# Fitting an antibody to the helices of ZapA

This site on the bacterial cell division protein ZapA mixes acidic and basic side chains with small nonpolar patches. A binder must cover those patches while giving nearby charges either a partner or access to water.

Target sequence: MSIETVEITILDKVYRIQSPANEQETLKKAAVYLDEKMREIRNASRSLESDRVAVLAALNICHELFERNQQADTAQKIGQALQILTTKIDKALAN

Starting antibody Fv: VH: QVQLVQSGAEVKKPGASVKVSCKAFGYSINYGAMHWVRQAPGQGLEWVGWIYPEFDETNYAQKFQGRVTMTRDTSISTAYMELSRLRSDDTAVYYCARLPGAGALSRIWGQGTMVTVSS VL: DIQMTQSPSSVSASVGDRVTIACRASESISNALNWYQQRPGKAPQLLIYAAYFLQSGVPSRFSGSGSGTDFTLTINSLQPEDFATYYCQQYYDGDYTFGGGTKLEIK

All structures and outcomes here are computed, and none is measured. H: and L: mark the binder's heavy and light chains, each numbered sequentially, while target residues have no prefix. Each candidate is made from the best design so far and compared with it.

## H:G32S

Q: Does H:G32S enhance predicted affinity?

A: Yes, and it is carried forward. In CDR-H1, serine grazes K37 and E40 as glycine does, but no longer N60. Elsewhere, H:E57 settles against A44 and H:F55 leaves L56. These contacts do not clearly explain the gain.

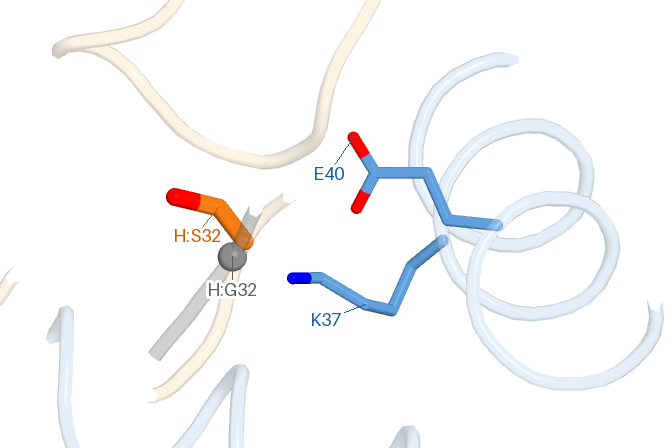
H:G32S near K37 and E40, with the old residue gray, the new one orange and target residues blue. Throughout, dashed lines are the polar contacts of just the one model drawn; the text follows the consensus of the predictions, so the two can differ.

## H:S28A and L:Y91R

Q: Do H:S28A and L:Y91R improve modelled binding?

A: No, it gets worse. Arginine trades tyrosine's hydrogen bond to E36 for a salt bridge, but H:R107 loses its own bridge there. Backbone hydrogen bonds from H:S28 to E67 and H:Y31 to K37 also disappear. Neither replacement can be blamed alone.

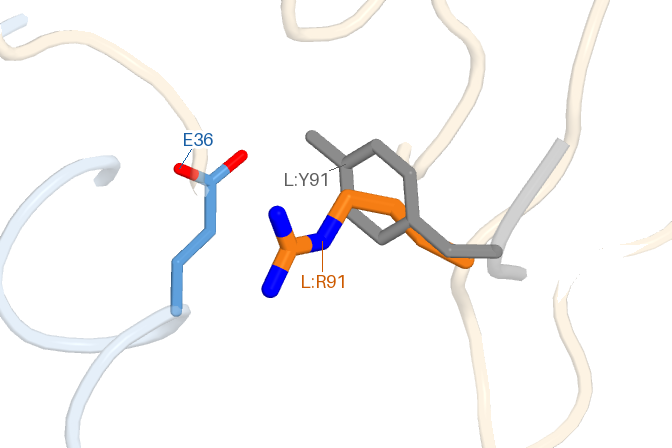
L:Y91R beside E36.

## H:E57S

Q: How should H:E57S affect complex formation?

A: It is predicted to favor it, and is kept. This CDR-H2 serine preserves glutamate's contact with A44 and adds a hydrogen bond to that residue's backbone. A short hydroxyl donor probably suits this helix end better than a carboxylate.

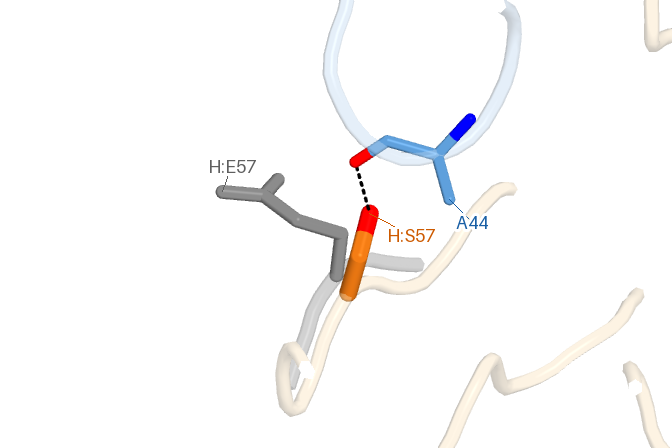
H:E57S beside A44.

## H:L105Y

Q: Is H:L105Y worth making?

A: Not for binding, where little change is expected, so leucine stays. In CDR-H3, leucine rests against Y33 and R68, whereas tyrosine only brushes R68. H:A33's backbone hydrogen bond and H:Y52's packing with E40 also go, leaving the even result unexplained.

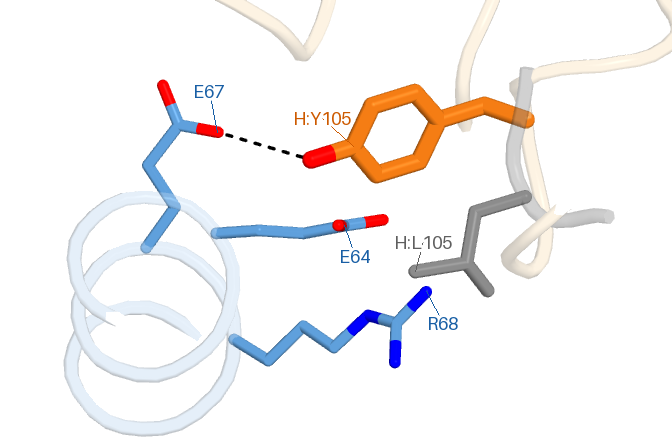
H:L105Y near E64, E67 and R68, with the old binder overlaid on the new pose.

## H:W50I

Q: Which is predicted to bind more tightly, H:W50I or the best design so far?

A: The best design so far. Tryptophan in CDR-H2 covers N43 and A44, while isoleucine merely skims E40. Other aromatic residues gain contacts, but CDR-H1 loses backbone hydrogen bonds to K37 and E40. The broad ring may both cover the helix and help seat the neighboring loop.

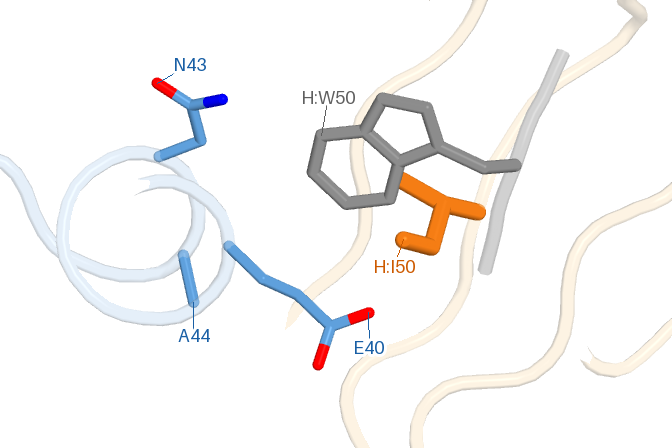
H:W50I with E40, N43 and A44.

## H:I29L and L:Q55N

Q: Would H:I29L with L:Q55N be a step backward?

A: No, the prediction is more like standing still, and neither is kept. Both replacements are conservative, and neither position, in CDR-H1 or CDR-L2, steadily contacts ZapA before or after.

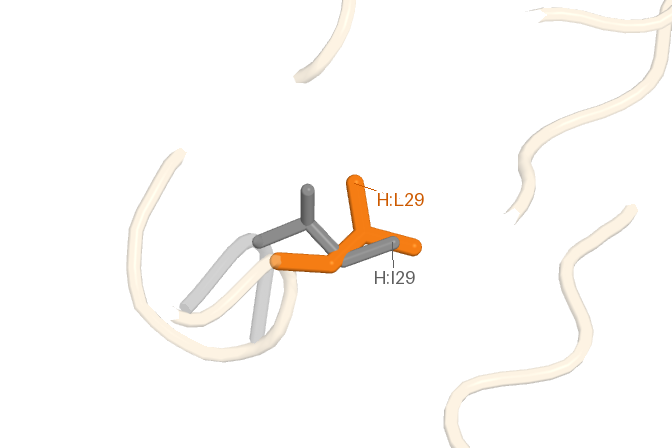
H:I29L, with no target residue close enough to draw.

## H:F55V

Q: Does H:F55V show enhanced affinity in the model?

A: No, predicted affinity is diminished. Phenylalanine in CDR-H2 lies against I41, A44 and S45. Valine loses I41 and hardly reaches the others, suggesting that this patch needs reach as well as nonpolar character.

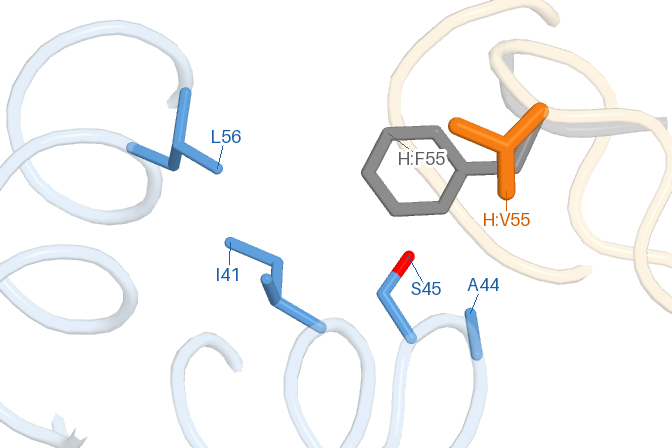
H:F55V with I41, A44, S45 and L56.

## H:S32K and H:A102P

Q: Do H:S32K and H:A102P make a better binder?

A: No, computed binding falls. Lysine turns serine's faint contacts into a salt bridge with E40, but sits near positive K37. Proline meets Y33, where alanine grazes E36, K37 and E40. H:Y31 loses its backbone hydrogen bond to K37. Repulsion or a stiffened CDR-H3 could be responsible.

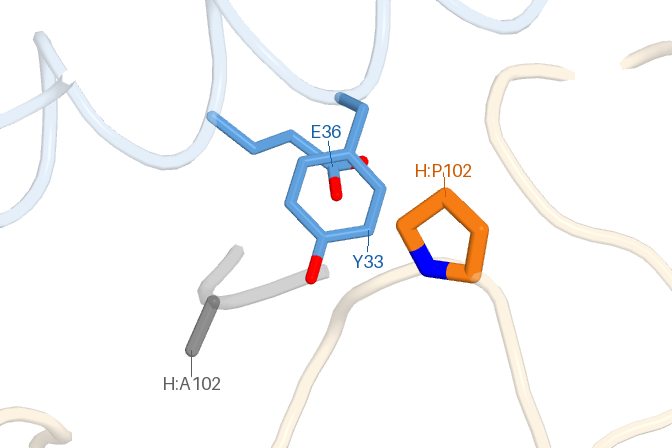
H:A102P near Y33 and E36, with the old binder overlaid on the new pose.

## H:L105V

Q: What does H:L105V do to complex formation?

A: It is predicted to leave it about the same, so leucine remains. Valine leans on E64 instead of Y33 and R68. Since tyrosine is also comparable, this position appears tolerant of different shapes.

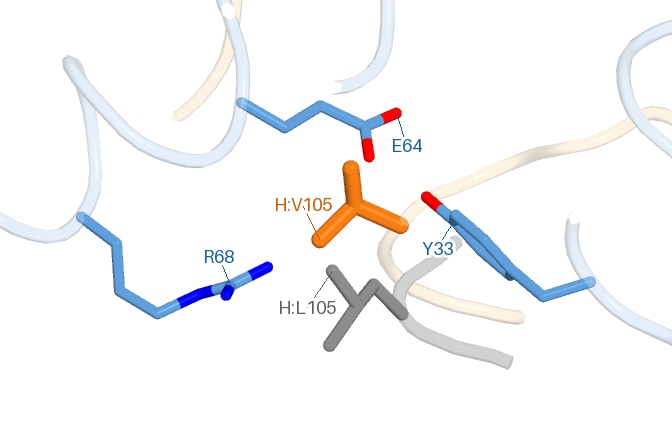
H:L105V with Y33, E64 and R68.

## H:R107E

Q: Is H:R107E worthwhile?

A: Probably not, as binding is predicted to fall. This CDR-H3 arginine forms a salt bridge with E36, while glutamate finds no steady partner. Reversing the charge probably removes a useful attraction.

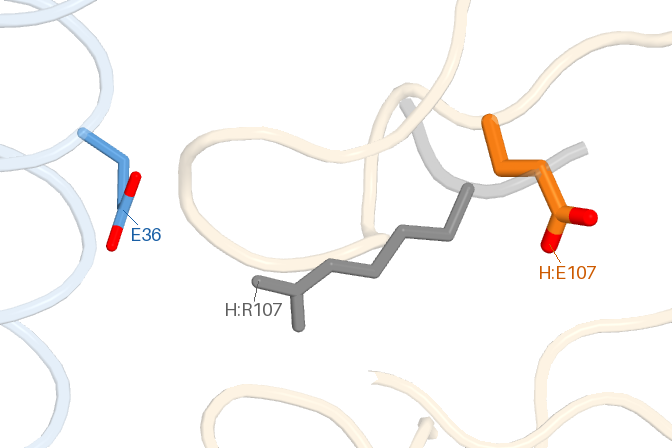
H:R107E near E36.

## H:Y27H

Q: Which should bind more tightly, H:Y27H or the best design so far?

A: Neither, as they are predicted to be equivalent, and tyrosine stays. Both rings skim E67 from CDR-H1, and histidine also brushes Q71. New hydrogen bonds from H:E54 to N60 and the H:G103 backbone to Y33 bring no evident benefit.

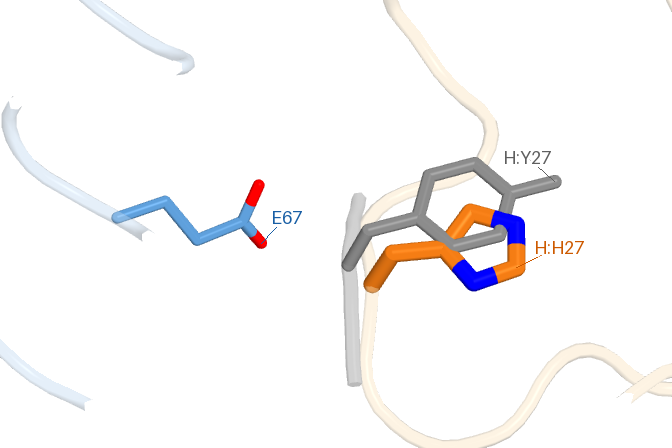
H:Y27H near E67.

## H:P100L and L:N31K

Q: Would H:P100L with L:N31K set the binder back?

A: No, it is a predicted step forward, and both are kept. In CDR-H3, proline scarcely reaches E36, whereas leucine nestles against Y33, E36 and E40. L:Y91 loses its hydrogen bond to E36 but gains contact with R39. Neither L:N31 nor L:K31 steadily touches ZapA, so leucine's added packing is a plausible explanation, though no candidate isolates it.

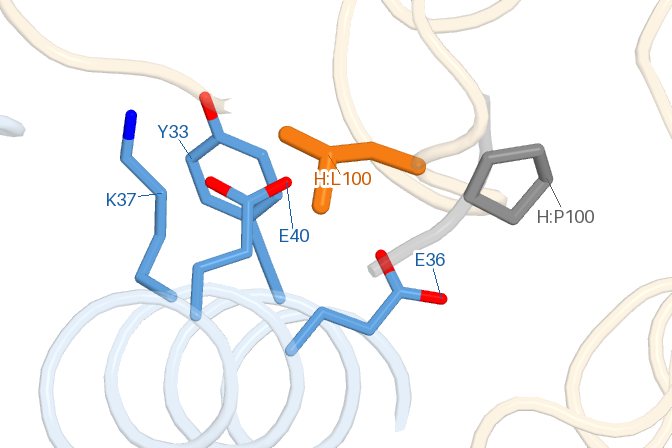
H:P100L with Y33, E36, K37 and E40.

## H:Y52L

Q: Is predicted affinity enhanced by H:Y52L?

A: No, it is diminished. This CDR-H2 tyrosine lies across E40 and A44 and hydrogen bonds to N60. Leucine retains only A44, and H:A102 loses its backbone hydrogen bond to E36. New contacts, including H:E54 with N60, apparently cannot compensate.

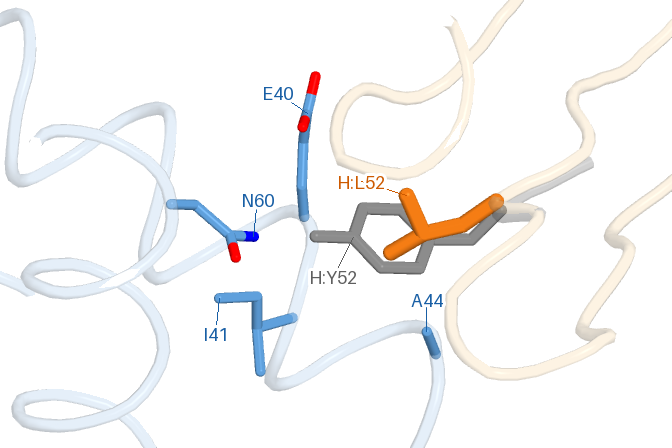
H:Y52L with E40, I41, A44 and N60.

## H:G103N and L:G94D

Q: Do H:G103N and L:G94D raise modelled binding?

A: No, it drops. Both glycines touch ZapA only lightly. Asparagine adds a hydrogen bond to R68, while aspartate meets N43 and forms a salt bridge with R46. However, H:G26 and H:S28 lose backbone hydrogen bonds to Q71 and E67, and L:Y91 leaves R39. Replacing flexible glycines may shift the wider fit.

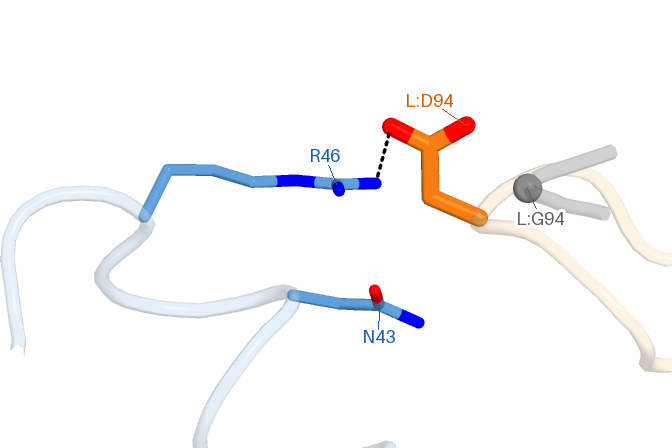
L:G94D with N43 and R46.

## H:Y52D

Q: What is the outlook for complex formation with H:Y52D?

A: It is predicted to be strongly disfavored. Aspartate keeps contact with A44 but loses the N60 hydrogen bond and puts negative charge beside E40. H:S57 also loses its packing against A44. Repulsion, added to loss of the ring, may explain why this costs more than leucine.

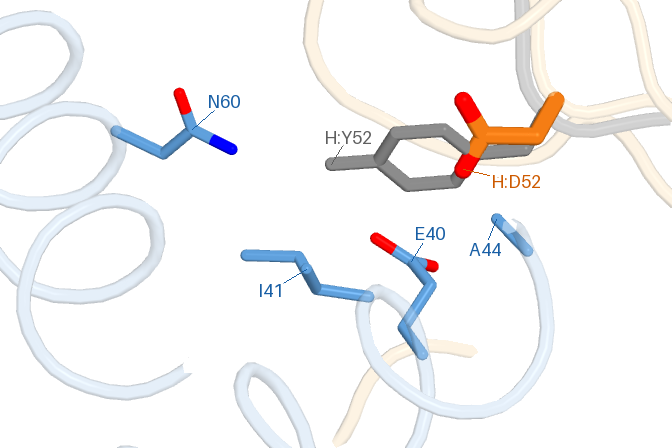
H:Y52D with E40, I41, A44 and N60.

## H:Y31H and H:A33R

Q: Are H:Y31H and H:A33R worth making together?

A: No, binding is predicted to fall sharply. Histidine retains tyrosine's partners K37, N60 and H63. Arginine still touches E40, but loses alanine's backbone hydrogen bond and forms no salt bridge. L:Y92 leaves D12 as other contacts rearrange. Crowding in CDR-H1 is possible, but the two effects cannot be separated.

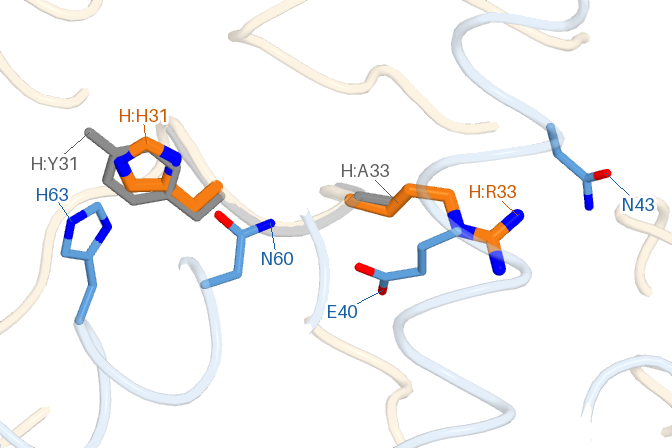
H:Y31H and H:A33R with E40, N43, N60 and H63.

## L:D93W

Q: Which has tighter computed binding, L:D93W or the best design so far?

A: The best design so far. This CDR-L3 aspartate forms salt bridges with R42 and R46 and a backbone hydrogen bond to R46. Tryptophan only grazes N43 and R46, so bulk seems a poor substitute for complementary charge.

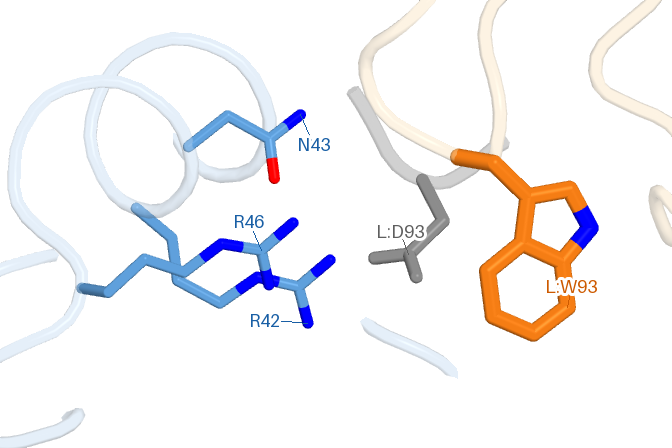
L:D93W with R42, N43 and R46.

## What ZapA wants from a binder

The best design overall carries H:G32S, H:E57S, H:P100L and L:N31K. It is predicted to bind far better than the start, with moderate confidence in the modelled interface.

Final sequence: VH: QVQLVQSGAEVKKPGASVKVSCKAFGYSINYSAMHWVRQAPGQGLEWVGWIYPEFDSTNYAQKFQGRVTMTRDTSISTAYMELSRLRSDDTAVYYCARLLGAGALSRIWGQGTMVTVSS VL: DIQMTQSPSSVSASVGDRVTIACRASESISKALNWYQQRPGKAPQLLIYAAYFLQSGVPSRFSGSGSGTDFTLTINSLQPEDFATYYCQQYYDGDYTFGGGTKLEIK

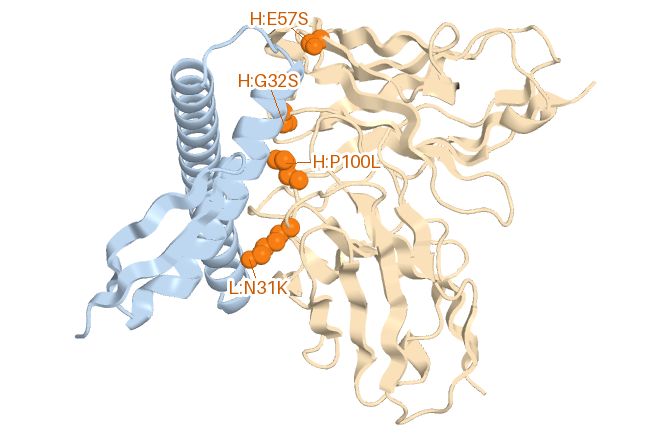
The final complex, with ZapA pale blue, the binder pale orange and changed side chains as orange spheres.

The predictions favor large aromatics at H:W50, H:Y52 and H:F55 around A44, with small hydroxyl side chains at H:S32 and H:S57. They favor an acid at L:D93 facing R42 and R46, and arginine over glutamate at H:R107, although its E36 salt bridge is absent from the final model. Nonpolar H:L100 against Y33, E36 and E40 is supported only together with L:K31. H:L105 and H:Y27 appear more tolerant.

The predictions argue against shrinking the CDR-H2 aromatics, and especially against an acid at H:Y52 beside E40. They also favor preserving CDR-H1's backbone hydrogen bonds, since candidates that gain a salt bridge while losing some of those bonds fare worse.